# Nanobody mutations against a bacterial phosphoribosyltransferase

The target is a bacterial phosphoribosyltransferase.

Target sequence: MTEIFQHGDFISHAGLPLKWKLECDAITDDGWKCLAKMIMDYQTKPFYEAVGIPRGGLKLAEALNEYASGDPSDFTLICDDVFTTGTSMKEYIEENYPNWLMGMGYRWVVFARQPSTQYPYFTRALFTMPKLPEVRYD

Starting nanobody, numbered sequentially: QVQLVESGGGLVQAGGSLRLSCAASGFTVSSKVMYWYRQAPGKEREWVAAIGSRGGRTEYADSVKGRFTISRDNAKNTVYLQMNSLKPEDTAVYYCYVANGGNYWGQGTQVTVSA

Predicted complex (target, then binder):
């Protein structure tokens, strides 16, 4: 059985030793449906369709598409599981939507490791994780 | 009406190759990100490859990177998955997928790789 919150010996993406891990691959289909419904409580404007950044965004997009308007006049919703620097979101939009003007499209993630301040790819998150403290205890 | 029809699956020995096709109707494949997924017996459906709209940037799952190639032919409105160096672990039903105002899946094509 795989758990979303794991304890053990892990290495963070930045190379830090950690005793815990947040594993989005462990989220079940029902979990993704729940997260999509949570997003919909805050996404007040309709969206044409949801598109996930591979790989982590794909299950969320599938769940969100139950709420898609299907109206081509509505903006597309771009989503992912985790936001760190915003590079993946920026690159995906530039590659697949090169003619989007600033403010076009909706952008959602489940977990952000820091608030997004990057224009034009301002991204909303359900949960924002605090930064690790700069003081190390080893 | 959006339709996706996969073909090209079959039985092949390990190390062999297959080319899958996904014929699309009701939308233009070049305007959308197109995806391949697969589902092995007893496992959840997993993403395999994607090809971006317009620019055609490709992305692959780590398990197939270097062996599989996604492509498209805009004149035929068709997406392809070239599968080389096949392994028994690649045995699955392969599905084409697109988001087009909702989720759209093909019916799938069986790929079986024998040792």
């Amino acid at each position: 059985m795989t758990e979303i919150f794991q304890h053990g010996d892990f290495i963070s993406h930045a190379g830090l030793p950690l005793k815990w891990k947040l594993e989005c691959d462990a989220i079940t289909d029902d979990g993704w449906k729940c997260l999509a419904k949570m997003i919909m409580d805050y996404q007040t404007k309709p969206f044409y369709e949801a598109v996930g950044i591979p790989r982590g965004g794909l299950k969320l997009a599938e769940a969100l598409n139950e709420y898609a308007s299907g109206d081509p006049s509505d903006f597309t919703l771009i989503c992912d599981d985790v936001f760190t620097t915003g590079t993946s979101m920026k690159e995906y939009i530039e590659e697949n939507y090169p003619n989007w003007l600033m403010g076009m499209g909706y952008r959602w993630v489940v977990f952000a490791r820091q608030p997004s301040t990057q224009y034009p790819y301002f991204t909303r998150a359900l949960f924002t994780m605090p930064k690790l403290p700069e003081v190390r205890y080893d | 009406q959006v339709q996706l029809v996969e073909s090209g699956g079959g039985l092949v020995q390990a190390g062999g190759s297959l080319r899958l096709s996904c014929a699309a109707s009701g939308f233009t494949v070049s305007s959308k990100v197109m995806y391949w997924y697969r589902q092995a017996p007893g496992k959840e459906r997993e993403w395999v490859a994607a090809i971006g709209s317009r620019g055609g940037r490709t992305e692959y799952a780590d398990s197939v990177k270097g062996r599989f190639t996604i492509s498209r032919d805009n004149a035929k409105n068709t997406v392809y998955l070239q599968m080389n160096s096949l392994k028994p672990e690649d045995t699955a039903v392969y599905y084409c997928y697109v988001a087009n105002g909702g989720n759209y899946w093909g019916q799938g094509t069986q790929v079986t790789v024998s040792a």

None of these binders has been made or assayed, so all structures and effects on binding are predictions.

## G101->N

G101, in the binder's CDR3, makes a backbone hydrogen bond to E49 on a target strand. Asparagine here is predicted to be strongly deleterious. The variant cannot be placed reliably on the target. The backbone may approach E49 too closely to accommodate a side chain, or need a conformation that favors glycine.

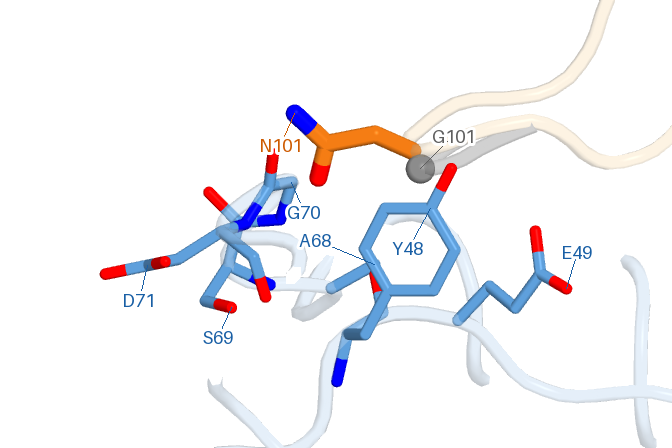
G101->N overlaid on the parent's pose near target Y48, E49 and A68, with the old residue gray, the new one orange and the target's residues blue. Dashes in these pictures mark polar contacts in a single prediction; the text counts only contacts that most of the models share.

## G102->I

The neighboring binder residue, G102, only grazes target E49, N65 and A68. With isoleucine, predicted binding is much weaker. No dependable bound structure emerges, perhaps because a branched, hydrophobic side chain suits this largely polar spot poorly.

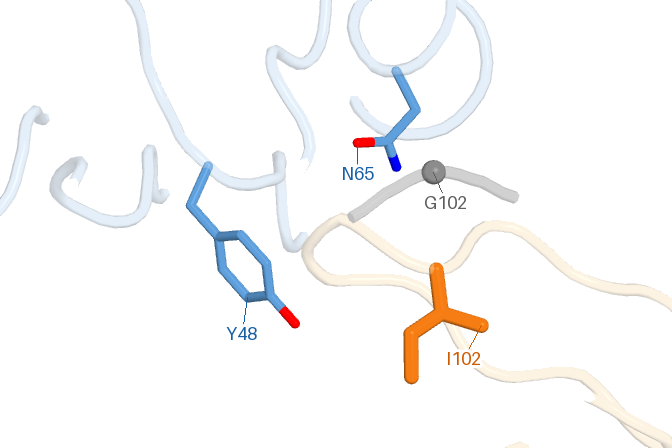
G102->I overlaid on the parent's pose, with target Y48 and N65.

## E59->R

E59, in the binder's CDR2, has no lasting contact with the target. The predicted effect of arginine is positive, and this design becomes the parent.

R59 lies against target P54 and forms a salt bridge with target E95. Elsewhere, binder R57 gains its own salt bridge to E95, and binder Y35 gains a hydrogen bond to target Y92. The charge reversal probably helps twice, removing a negative charge near E95 and supplying a positive partner.

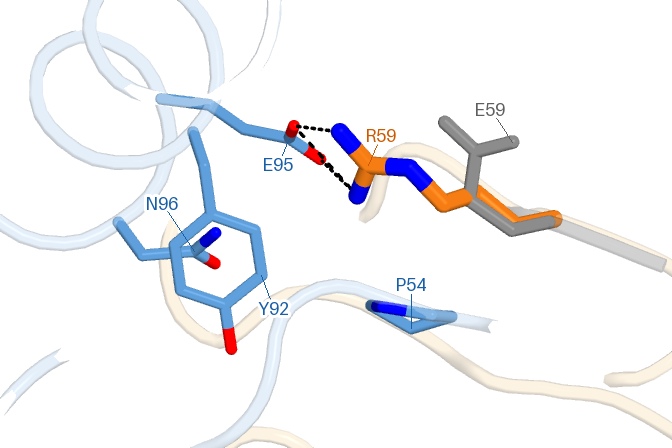
E59->R with target P54, Y92, E95 and N96.

## N103->G

N103, in the binder's CDR3, rests against E62 and N65 on a target helix, hydrogen bonding to the backbone of E62 and to N65. The glycine design is a far poorer predicted binder. Its placement is uncertain, but glycine has no side chain to supply those interactions, and it may also loosen the loop.

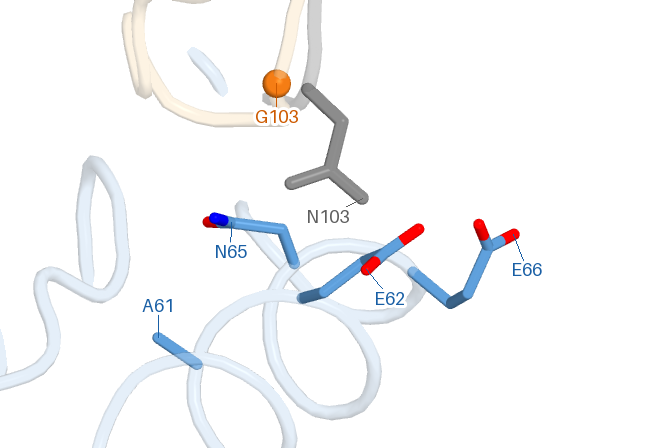
N103->G overlaid on the parent's pose, with target A61, E62, N65 and E66.

## Y97->H

The binder's Y97, at the base of CDR3, makes only slight contact with target N65. Histidine has a large negative predicted effect. The model settles on no clear binding mode. So light a contact does not explain the loss, though the tyrosine may support the shape of CDR3.

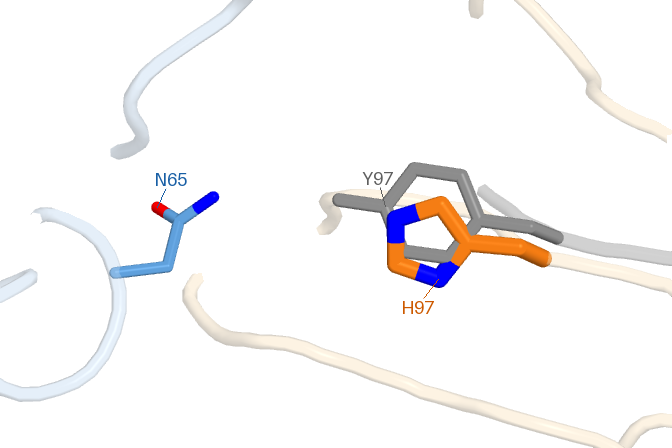
Binder Y97->H beside target N65.

## R54->H

R54, in the binder's CDR2, leans against target P98. Predicted binding is much weaker with histidine. The resulting complex is too uncertain to interpret. A short, rigid ring may fit here less easily than a flexible chain, but the parent's contacts do not establish a cause.

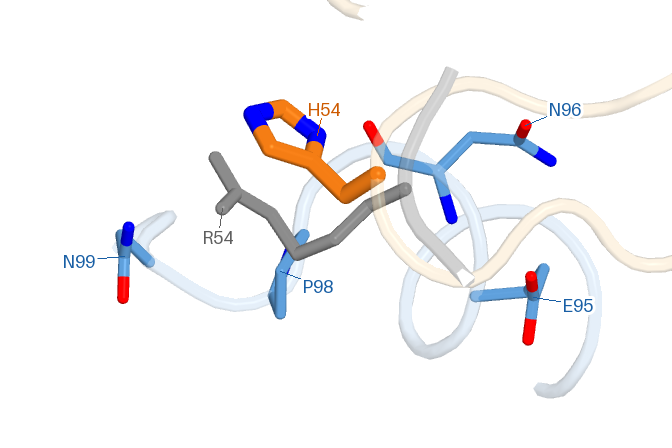
R54->H with target E95, N96, P98 and N99.

## A99->W

The binder's A99, in CDR3, brushes target E49, A50, V51 and N65. Tryptophan is predicted to be highly deleterious. The design has no trustworthy docked arrangement. Several light contacts around a methyl group suggest a confined space, where an indole would push CDR3 away from the target strand.

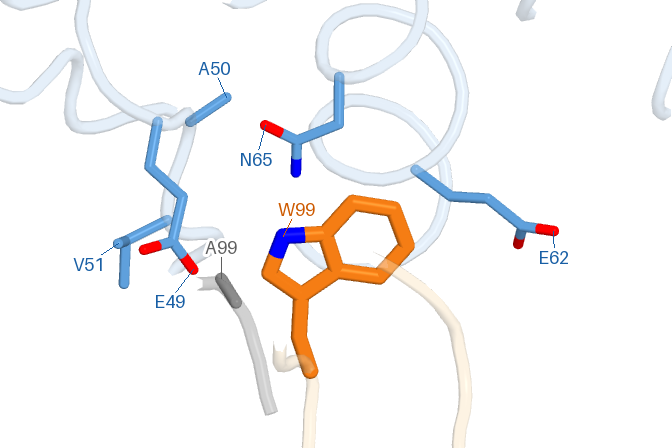
A99->W with target E49, A50, V51, E62 and N65.

## Y97->T

This mutation replaces binder Y97, with its marginal contact to target N65, by the small, branched threonine. The result is a much poorer predicted binder. Its position on the target is unresolved. Since both histidine and threonine fare badly, the full tyrosine ring may have a structural role within the nanobody.

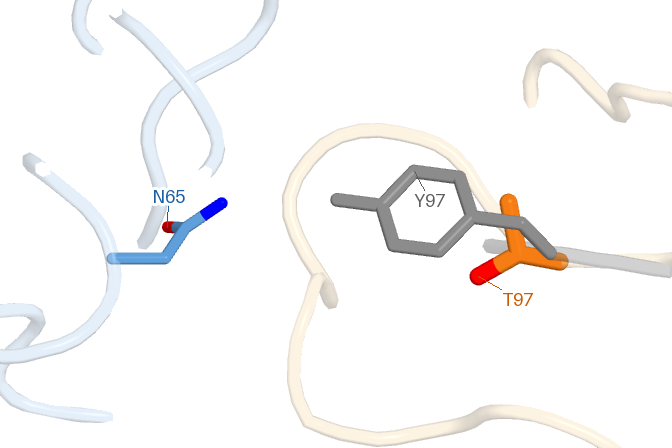
Binder Y97->T overlaid on the parent's pose beside target N65.

## G101->F

Phenylalanine replaces binder G101, whose backbone hydrogen bonds to target E49. The predicted effect is strongly negative. No reliable complex is obtained. A polar and an aromatic side chain give the same outcome, which suggests that this position depends on glycine's size or backbone freedom.

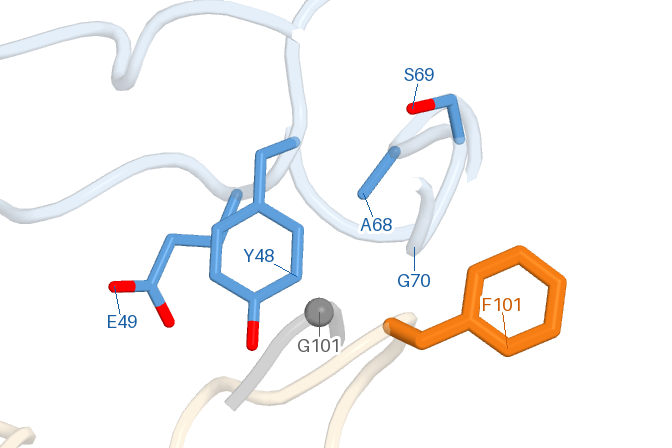
G101->F with target Y48, E49, A68, S69 and G70.

## G102->F

Binder G102, lightly touching target E49, N65 and A68, becomes phenylalanine. Predicted binding is far weaker. The model cannot dock this design with any certainty. Like isoleucine, the ring puts hydrophobic bulk close to the backbone, where it may disturb the neighboring CDR3 hydrogen bonds.

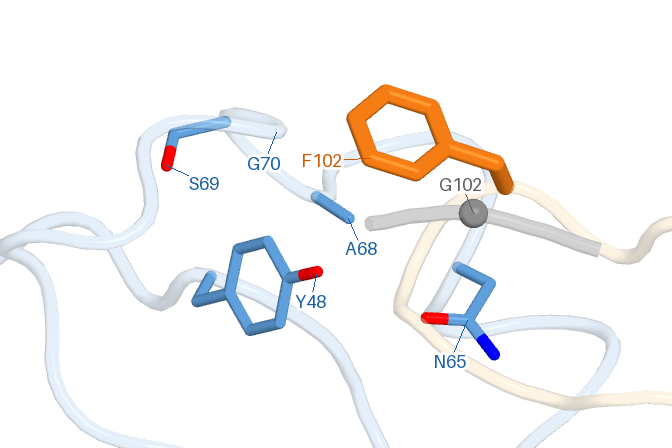
G102->F overlaid on the parent's pose, with target Y48, N65, A68, S69 and G70.

## S53->R

S53, in the binder's CDR2, makes hydrogen bonds with target N96, one through its own backbone and one to the target's. Arginine is predicted to be strongly beneficial, and it joins R59 in the new parent.

R53 keeps both hydrogen bonds and adds packing against target N96 and Y97. Binder K32 also gains a hydrogen bond to target Y48, while binder V33 loses contact with N96 and binder Y35 loses its bond to Y92. R53 forms no salt bridge, so the gain probably comes from a long side chain that covers more surface while preserving the polar contacts.

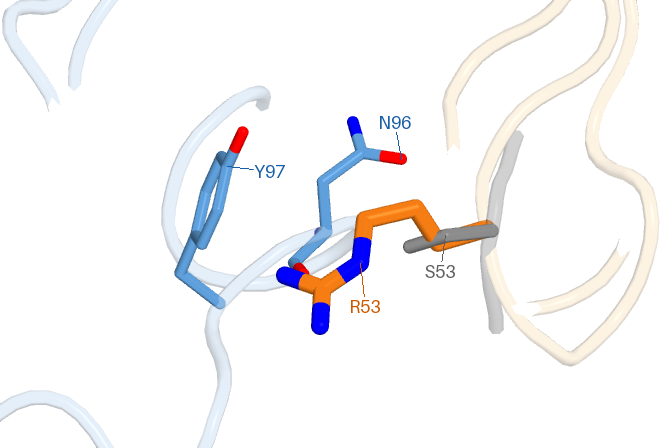
S53->R with target N96 and Y97.

## Y35->S

Y35, assigned to the binder's CDR1, sits against target L58. With serine, the design is a far poorer predicted binder. S35 makes no persistent contact with the target. It is probably too short to reach the leucine and leaves a gap at a hydrophobic part of the interface.

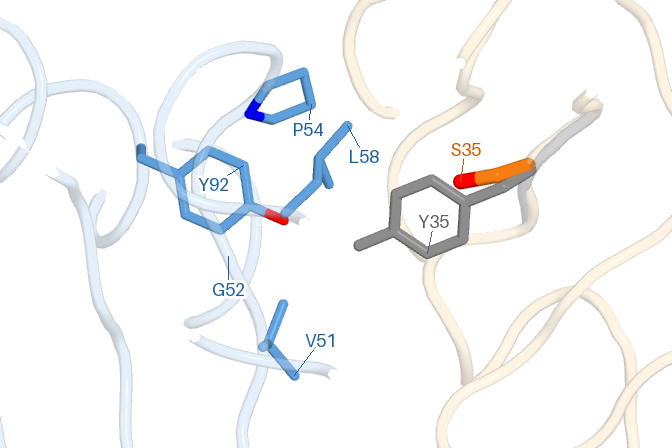
Y35->S with target V51, G52, P54, L58 and Y92.

## G52->F

The binder's G52, in CDR2, just reaches target N96. Predicted binding is stronger with phenylalanine, which is carried forward with R53 and R59.

F52 nestles against target P54, Y92, E95 and N96, while binder R59 gives up its contact with P54. The ring appears to fill space that glycine leaves empty, with proline and tyrosine offering suitable nonpolar surfaces. Unlike the CDR3 glycines, this one seems to face a site that rewards an aromatic group.

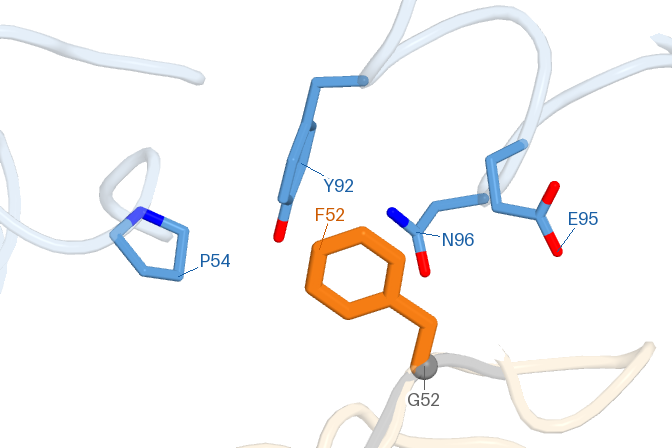
Binder G52->F with target P54, Y92, E95 and N96.

## G102->R

Arginine replaces binder G102 and its faint contacts with target E49, N65 and A68. The mutation is predicted to be neutral, and the parent keeps glycine.

R102 only skims N65. Size alone is therefore unlikely to explain the isoleucine and phenylalanine results, since a flexible, charged chain may simply turn toward solvent. Those designs had an earlier parent, however, so the improved CDR2 could also account for the tolerance.

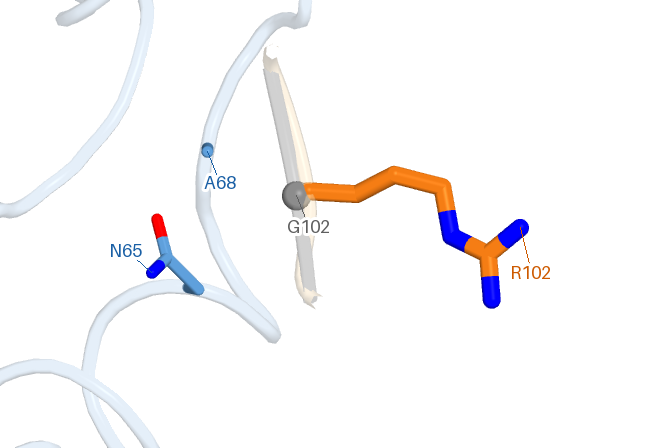
G102->R with target N65 and A68.

## G55->L

G55, in the binder's CDR2, does not consistently touch the target. Leucine leaves predicted binding essentially unchanged and is not retained. L55 finds no regular partner either, so its hydrophobic surface probably stays exposed.

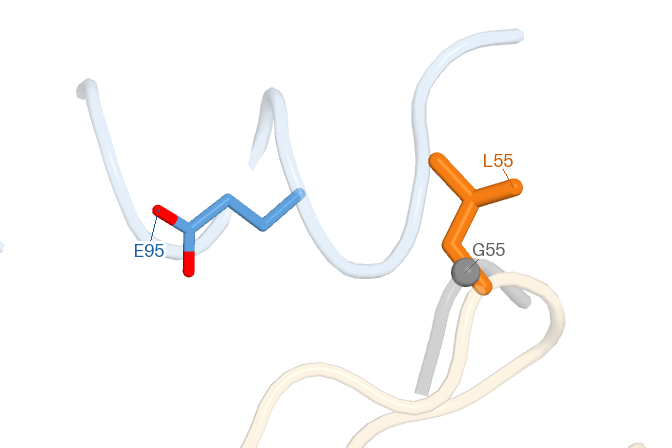
G55->L near target E95.

## R54->S

In the current parent, binder R54 no longer holds a stable contact with the target. Serine has little predicted effect, and the parent stays as it is.

S54 hydrogen bonds to the backbone of target E95 and touches P98, yet these contacts bring no clear gain. Arginine is evidently dispensable in this parent. The earlier histidine result could reflect either the shape of that ring or the different CDR2 around it.

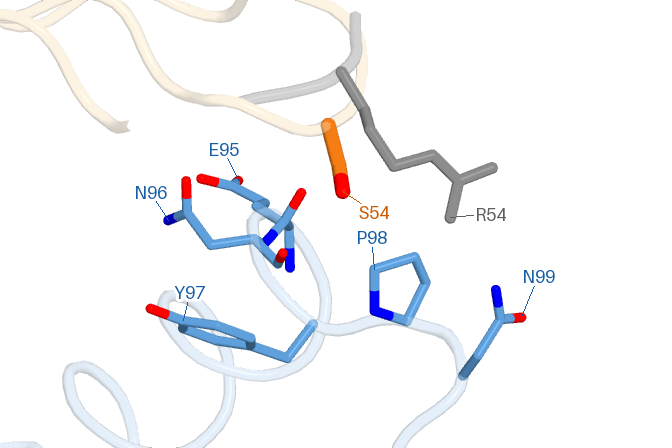
R54->S with target E95, N96, Y97, P98 and N99.

## The design with E59->R/S53->R/G52->F

The best design overall combines these three CDR2 mutations. It is a much better predicted binder than the starting nanobody, and its interface is modelled with confidence.

Final sequence: QVQLVESGGGLVQAGGSLRLSCAASGFTVSSKVMYWYRQAPGKEREWVAAIFRRGGRTRYADSVKGRFTISRDNAKNTVYLQMNSLKPEDTAVYYCYVANGGNYWGQGTQVTVSA

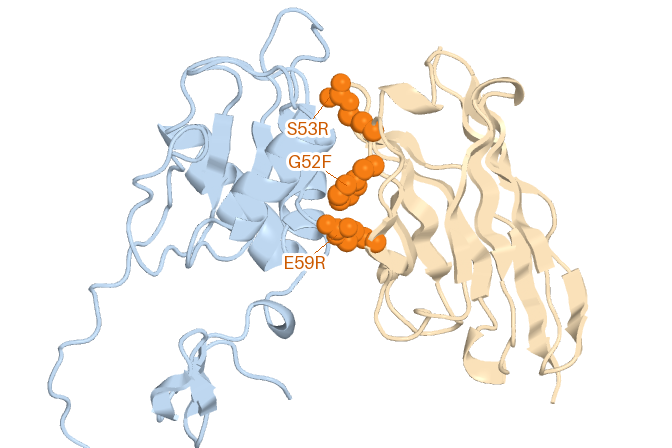
The final complex, with the target pale blue, the binder pale orange and the side chains that differ from the start as orange spheres.

## What this target wants from a binder

The predictions favor added packing around target P54, Y92, E95, N96 and Y97. Binder position 52 suits an aromatic ring, and position 53 suits a long side chain that preserves the hydrogen bonds to N96. Arginine is preferred to glutamate at binder position 59, although its salt bridge to E95 is absent from the final model. Binder positions 54 and 55 yield no gain with the residues tried.

Target L58 appears to need aromatic cover from binder Y35, with W47 alongside it contacting target P54, R55 and L58. Binder K32 and N100 engage target Y48 and E49, and binder E44 pairs with target K59 while lying near the like-charged D29. W47, K32, N100 and E44 are not varied here, so their importance is inferred from contacts alone.

In CDR3, the predictions favor keeping a small residue at 99, glycine at 101 against target E49, and asparagine at 103 against target E62 and N65. The changes to avoid are bulk at binder 99, side chains at 101, large hydrophobic groups at 102, histidine at 54, and smaller replacements for Y35, Y97 or N103.